Side-chain replacements in a minibinder for kinesin light chain

Target, kinesin light chain from leotiomyceta: MNNLAATLWNQGRWDDAEKLEVQVIETRKTKLGVDHPDTLMSMNNLAFTWKGSGKGTKAVRLIEECVRIRKRVLRIGHPHYISSYKALKIWKAKQEDIVVSSVHRQT

Starting binder: MSKIKEAYLEAEKEFKKSPTKEKVIKAFNYYINKLSELEGENKKEYYFAKGLMFRKFSERYDELENQ

Here is the predicted structure of the unmutated complex.
């Protein structure tokens, strides 16, 4: 199953990968519920795909939803929450065009 | 094969063989950092790889959580 995503990666078929992730999310929401860890993982994957495809606003909104749900259902410090929270902070900082230039590695 | 794909494949192997939650977290942090050094190579590939890497990390973490 996950080999299809790798195949699409190898072929640069980003639109097809996006379509697959949307279908998986809708199926998982129906079968498992929006709070289910597998549903949240799919939303997370789509958010990263959208970020890479120039759909930053959609990516931020989707990862915000993941973070809010994970904050509610997971312990503070859980790595799934921390990782999505870090992505959200980084993406929002760049989106807001914060004057502070983070000069951490840019090569 | 791109440097991004190589780093992803190395990470996937390391996650699968990590015997503890602590070790898989350390591997994830190491490889996410490694990917960030490669963002300039191909931005679309970089973000796609990050998402897949987090997914594979999460799968192994959850597997270890259930032991």
């Amino acid at each position: 199953m996950n080999n299809l995503a790798a195949t699409l990666w190898n072929q640069g078929r980003w639109d097809d990968a996006e379509k697959l992730e949307v279908q998986v999310i809708e199926t998982r929401k129906t079968k498992l519920g929006v709070d289910h860890p597998d549903t949240l993982m799919s939303m997370n994957n789509l958010a990263f795909t959208w970020k890479g495809s120039g759909k930053g606003t959609k990516a931020v909104r989707l990862i915000e939803e993941c973070v809010r749900i994970r904050k509610r259902v997971l312990r503070i410090g859980h790595p799934h929450y921390i990782s999505s929270y870090k992505a959200l902070k980084i993406w929002k900082a760049k989106q807001e065009d914060i004057v502070v230039s983070s000069v951490h590695r840019q090569t | 094969m791109s440097k991004i794909k190589e780093a992803y494949l190395e990470a996937e192997k390391e996650f699968k063989k990590s015997p503890t939650k602590e070790k898989v977290i350390k591997a994830f942090n190491y490889y996410i950092n490694k990917l960030s050094e490669l963002e300039g190579e191909n931005k679309k590939e970089y973000y796609f790889a990050k998402g897949l890497m987090f997914r594979k990390f999460s799968e192994r973490y959850d597997e270890l959580e259930n032991q």

All structures here are models, and the effects on binding are predicted from those models rather than measured.

Trial 1. Problem: In binder helix 3, Y47 rests against target K51 and G52, and A49 against target W9. What do Y47Q and A49V do together? Solution: They are predicted to diminish binding greatly, so the starting design remains the incumbent, the best so far. No reliable binding position emerges. Lost aromatic packing or crowding at W9 could be responsible.

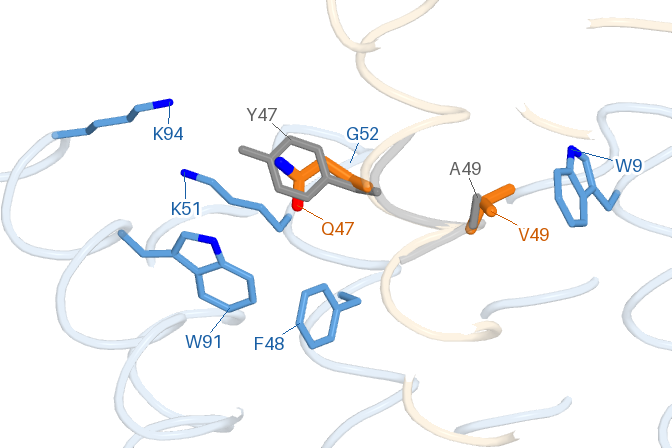
Y47Q and A49V laid onto the earlier pose near target W9, K51 and G52, with old side chains gray, new ones orange and target residues blue. In every panel, a dashed line is a polar contact in that particular model; only those that persist from model to model count as bonds in the text.

Trial 2. Problem: K44, in binder helix 3, lies against target W14. How does K44R fare? Solution: The modelled interaction gets stronger, and the replacement is kept. Arginine still meets W14 and adds packing against target G52, a salt bridge to D15 and a hydrogen bond to S53. Its broad, charged tip probably reaches partners that lysine misses.

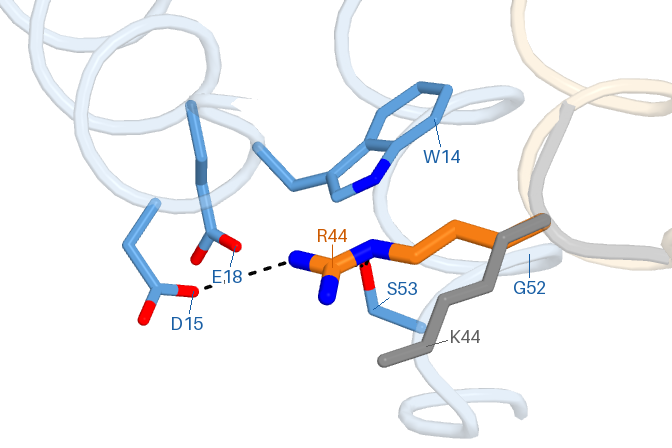
K44R with target W14, D15, G52 and S53.

Trial 3. Problem: In binder helix 3, G51 grazes target N45 and F48, while R55 contacts target N2 and M41. What follows from G51Q with R55M? Solution: Predicted binding falls sharply, and the incumbent stays. The binder cannot be placed with confidence. Glutamine may need more room than glycine leaves, but neither replacement is tested alone.

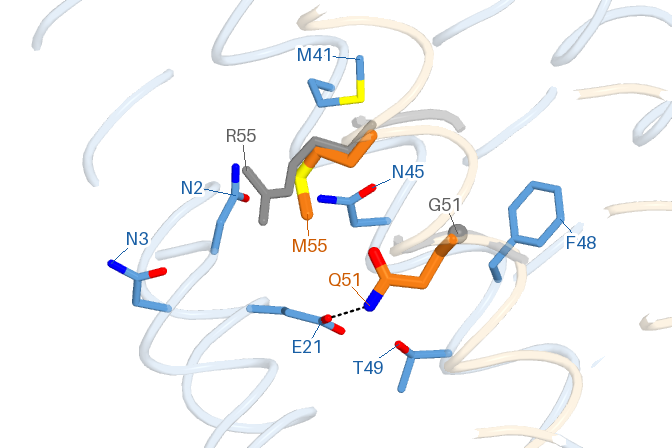
G51Q and R55M with target N2, M41, N45 and F48.

Trial 4. Problem: K50, in binder helix 3, leans on target F48. What does K50L do? Solution: It is predicted to diminish binding and is dropped. Leucine might seem suited to an aromatic neighbour, and with no dependable model of the complex, contacts cannot explain the result.

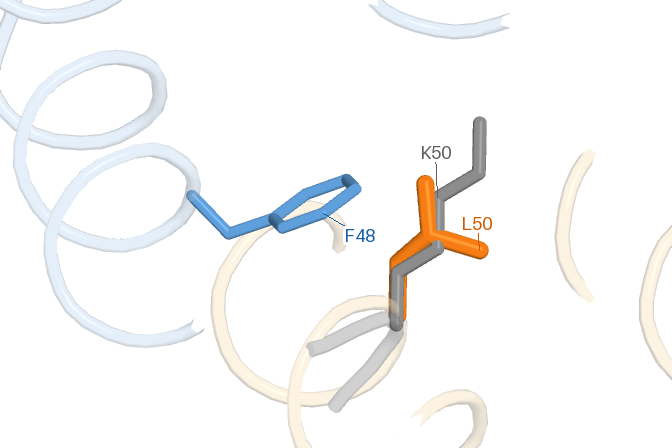
K50L beside target F48.

Trial 5. Problem: D62, late in binder helix 3, hydrogen-bonds to target H80. What happens with D62V? Solution: The modelled interaction gets much weaker, so aspartate stays. The variant's placement is uncertain, but valine's side chain cannot form that bond, which may anchor this end of the helix.

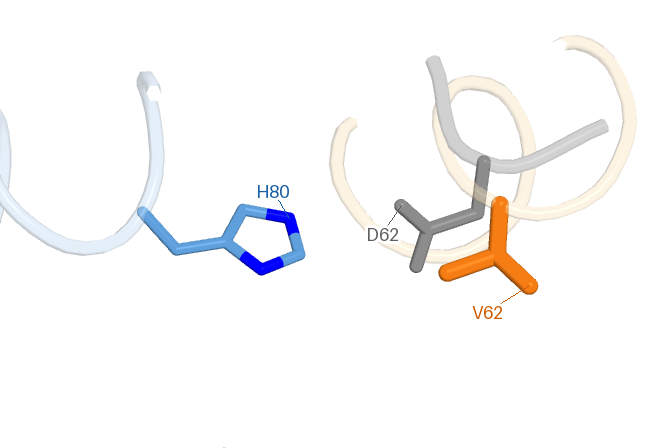
D62V beside target H80.

Trial 6. Problem: Binder G51 has only glancing contact with target N45 and F48. What does adding a methyl group through G51A do? Solution: Binding is predicted to diminish, and glycine is retained. Alanine does press against both residues, and binder K5 and F48 gain contact with target N10 and T49, respectively. These gains leave the loss unexplained, though glycine may let the helix sit closer.

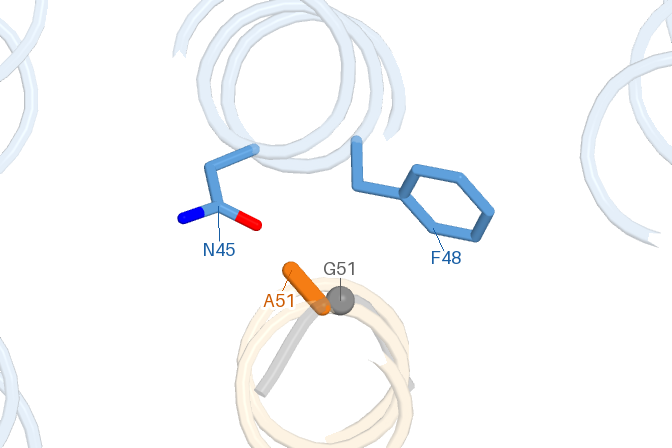
G51A with target N45 and F48.

Trial 7. Problem: In binder helix 3, E45 lies against target W9 and W14, while K56 has no consistent partner. How do E45L and K56L fare? Solution: The modelled interaction weakens, and both are discarded. No trustworthy arrangement emerges, so the cause is unclear; removing two charges may leave greasy surface exposed.

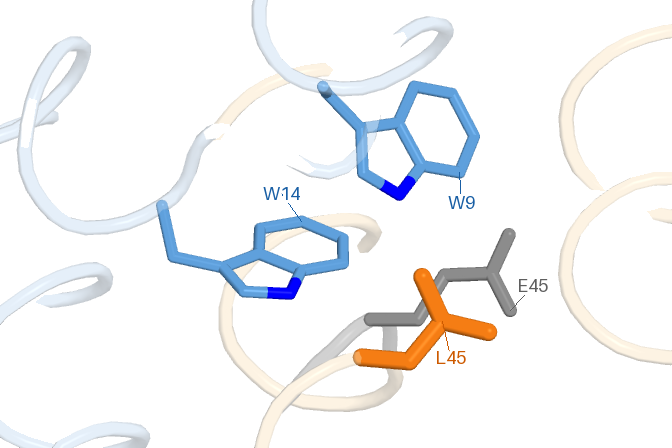
E45L with target W9 and W14.

Trial 8. Problem: F28, in binder helix 2, brushes target S83, and binder G51 skims target N45 and F48. What comes of F28I with G51N? Solution: A large loss of binding is predicted, and the incumbent stands. The new contacts are uncertain. Every variant that enlarges position 51 has lost ground, suggesting limited room, although F28I may contribute here.

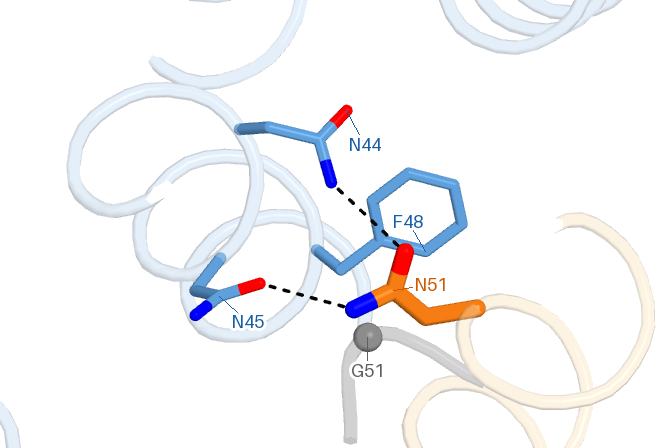
G51N with target N44, N45 and F48.

Trial 9. Problem: In binder helix 3, F54 contacts target M41, N44, H80 and S83, while E59 has no lasting contact. What do F54L and E59R do? Solution: They are predicted to boost binding greatly, and both enter the incumbent. L54 settles against target F48, binder F48 gains contact with target T49, and R59 sits near the similarly charged target R28. These contacts do not readily explain the gain, and neither replacement can be credited alone.

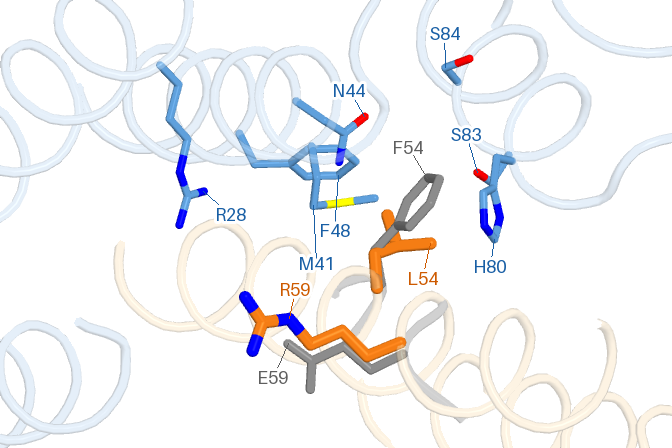
F54L and E59R with target R28, M41, F48 and H80.

Trial 10. Problem: Binder R44 touches target W14 and G52, pairs with D15 and hydrogen-bonds to S53. What is the effect of R44E? Solution: The modelled interaction gets far weaker, so arginine stays. Glutamate keeps the packing but loses both polar links. Together with trial 2, this suggests that a positive charge able to reach D15 matters.

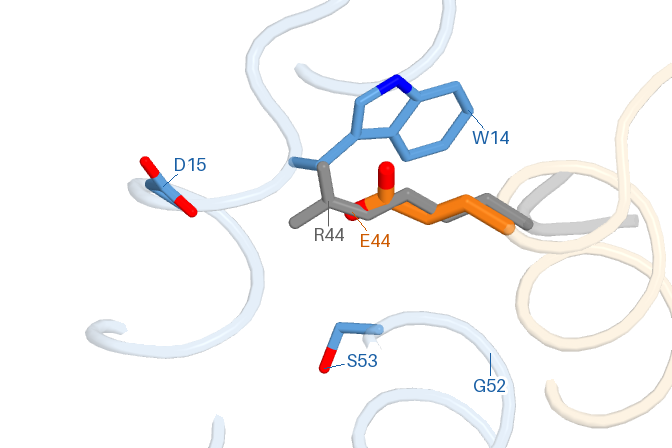
R44E with target W14, D15, G52 and S53.

Trial 11. Problem: L52, in binder helix 3, touches target W9. How does L52F fare? Solution: It is predicted to boost binding and is carried forward. The ring contacts target A5, A6, W9, E21 and N45, probably filling the site more fully. Binder R55 gains a hydrogen bond to target N3. The gains apparently outweigh lost hydrogen bonds from binder R44 to target S53 and binder E45 to target W9, and lost packing between binder F48 and target A5.

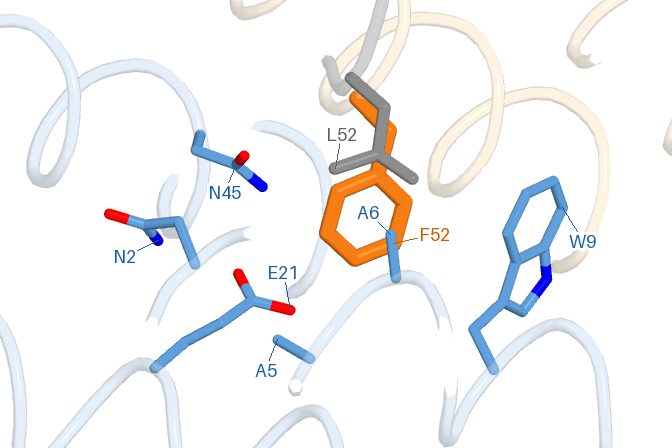
L52F with target A5, A6, W9, E21 and N45.

Trial 12. Problem: F48, in binder helix 3, nestles among target W9, W14 and T49. What does F48E do? Solution: Predicted binding drops steeply, and phenylalanine remains. Glutamate touches W9 and T49 and hydrogen-bonds to W9, but loses W14. Binder R44 gains contact with target S53, while binder Y47 loses target F48 and binder R55 loses its bond to target N3. One hydrogen bond probably cannot repay putting a charge in this aromatic patch.

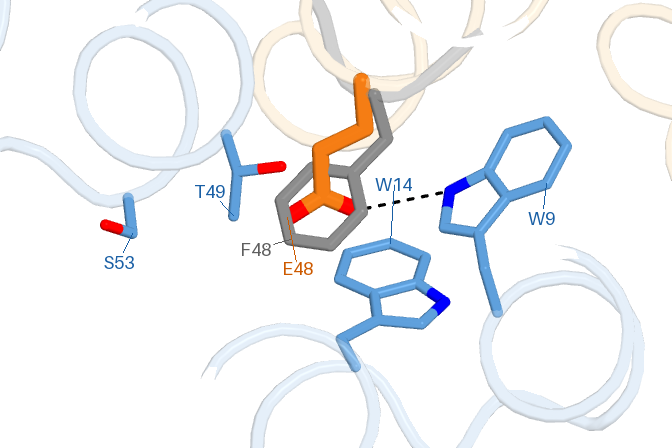
Binder F48E with target W9, W14 and T49.

Trial 13. Problem: Binder F48 meets target W9, W14 and T49. Farther along helix 3, Y61 lies against target H78, P79 and H80 and hydrogen-bonds to R75. What follows from F48L with Y61Q? Solution: The modelled interaction gets much weaker, and neither is kept. The binder finds no convincing position, perhaps because one or both rings supply essential packing.

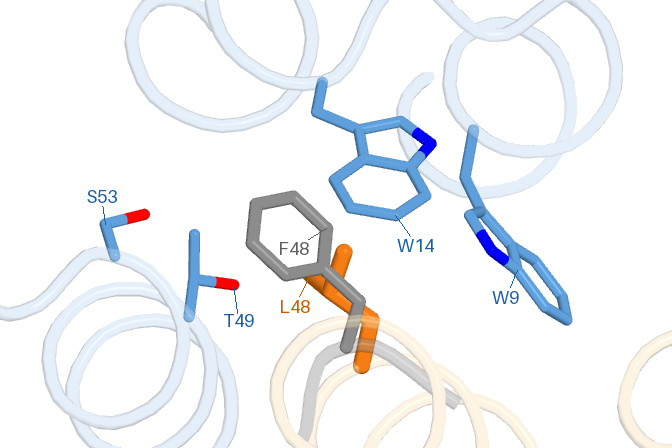
Binder F48L with target W9, W14 and T49.

Trial 14. Problem: N42, in a binder loop, just reaches target W14, and S58, in binder helix 3, contacts target M41 and H80. How do N42D and S58E fare? Solution: The pair is predicted to boost binding and joins the incumbent. D42 has no regular partner, while E58 keeps serine's contacts and adds a salt bridge to target R70. That bridge is a plausible cause, though its effect is not isolated.

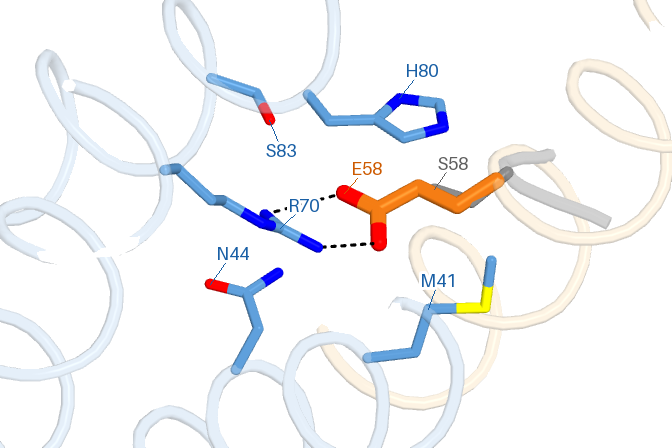
S58E with target M41, R70 and H80.

Trial 15. Problem: P19, in a binder loop, makes no persistent contact with the target. What does P19K do? Solution: Predicted binding is essentially unchanged, and the incumbent stays. Lysine finds no steady partner either, presumably because the loop lies away from the interface.

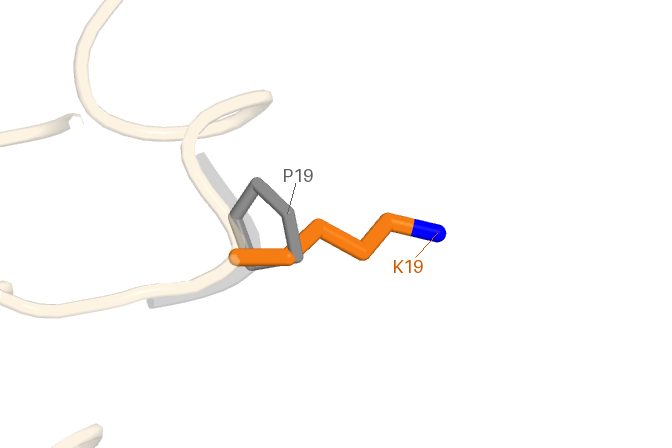
P19K, with no target residue near enough to draw.

Trial 16. Problem: Binder K50 still rests on target F48. What does K50L do in the present incumbent? Solution: The modelled interaction gets weaker, so lysine stays. Leucine also meets target F48, so the contacts offer no explanation. The agreement with trial 4 suggests that lysine's length or charge is useful.

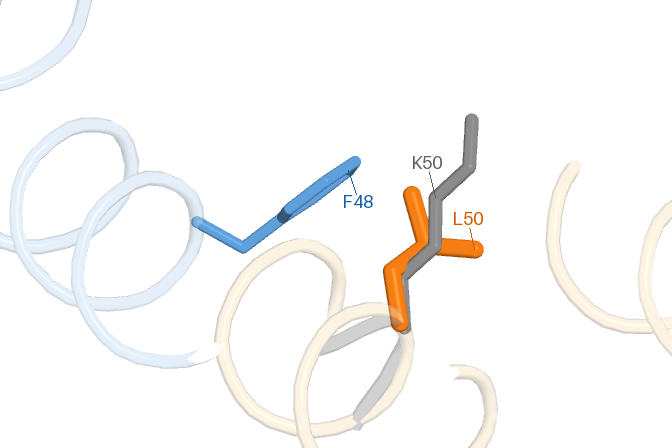
K50L next to target F48.

The best design overall comes from trial 14. It carries N42D, K44R, L52F, F54L, S58E and E59R, has a confidently modelled interface, and is predicted to bind far more strongly than the start.

Final binder: MSKIKEAYLEAEKEFKKSPTKEKVIKAFNYYINKLSELEGEDKREYYFAKGFMLRKFERRYDELENQ

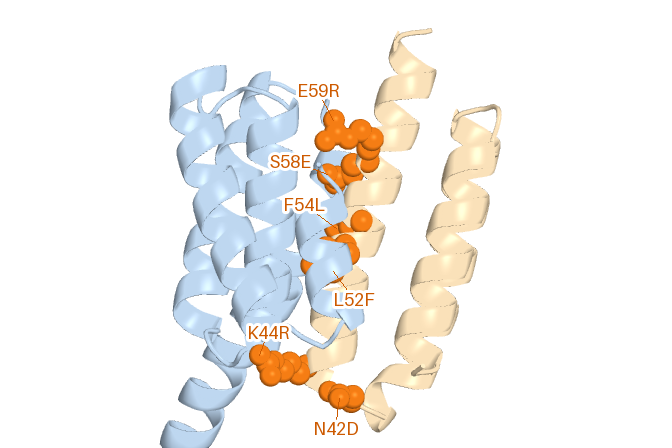
The final complex, with the target pale blue, the binder pale orange and side chains that differ from the start as orange spheres.

The predictions favor an interface carried by binder helix 3, with aromatic rings at its heart. Binder F48 and F52 flank target W9, binder Y47 covers target F48, K51 and G52, and binder Y61 meets target H78, P79 and H80. From helix 1, K5 and Y8 add packing against target W9.

Around these rings, the models favor matched polar partners: arginine at binder 44 for target D15, and aspartate at binder 62 for target H80. Binder E58, facing target R70, is supported only together with D42. Likewise, binder L54 and R59 are supported as a pair, with R59 forming a salt bridge to target D38 in the final model despite its nearness to R28.

The predictions also favor keeping glycine at binder 51 and lysine at 50. They argue against a negative charge at binder 44 or 48, and against assuming that a more hydrophobic side chain or an extra contact will help.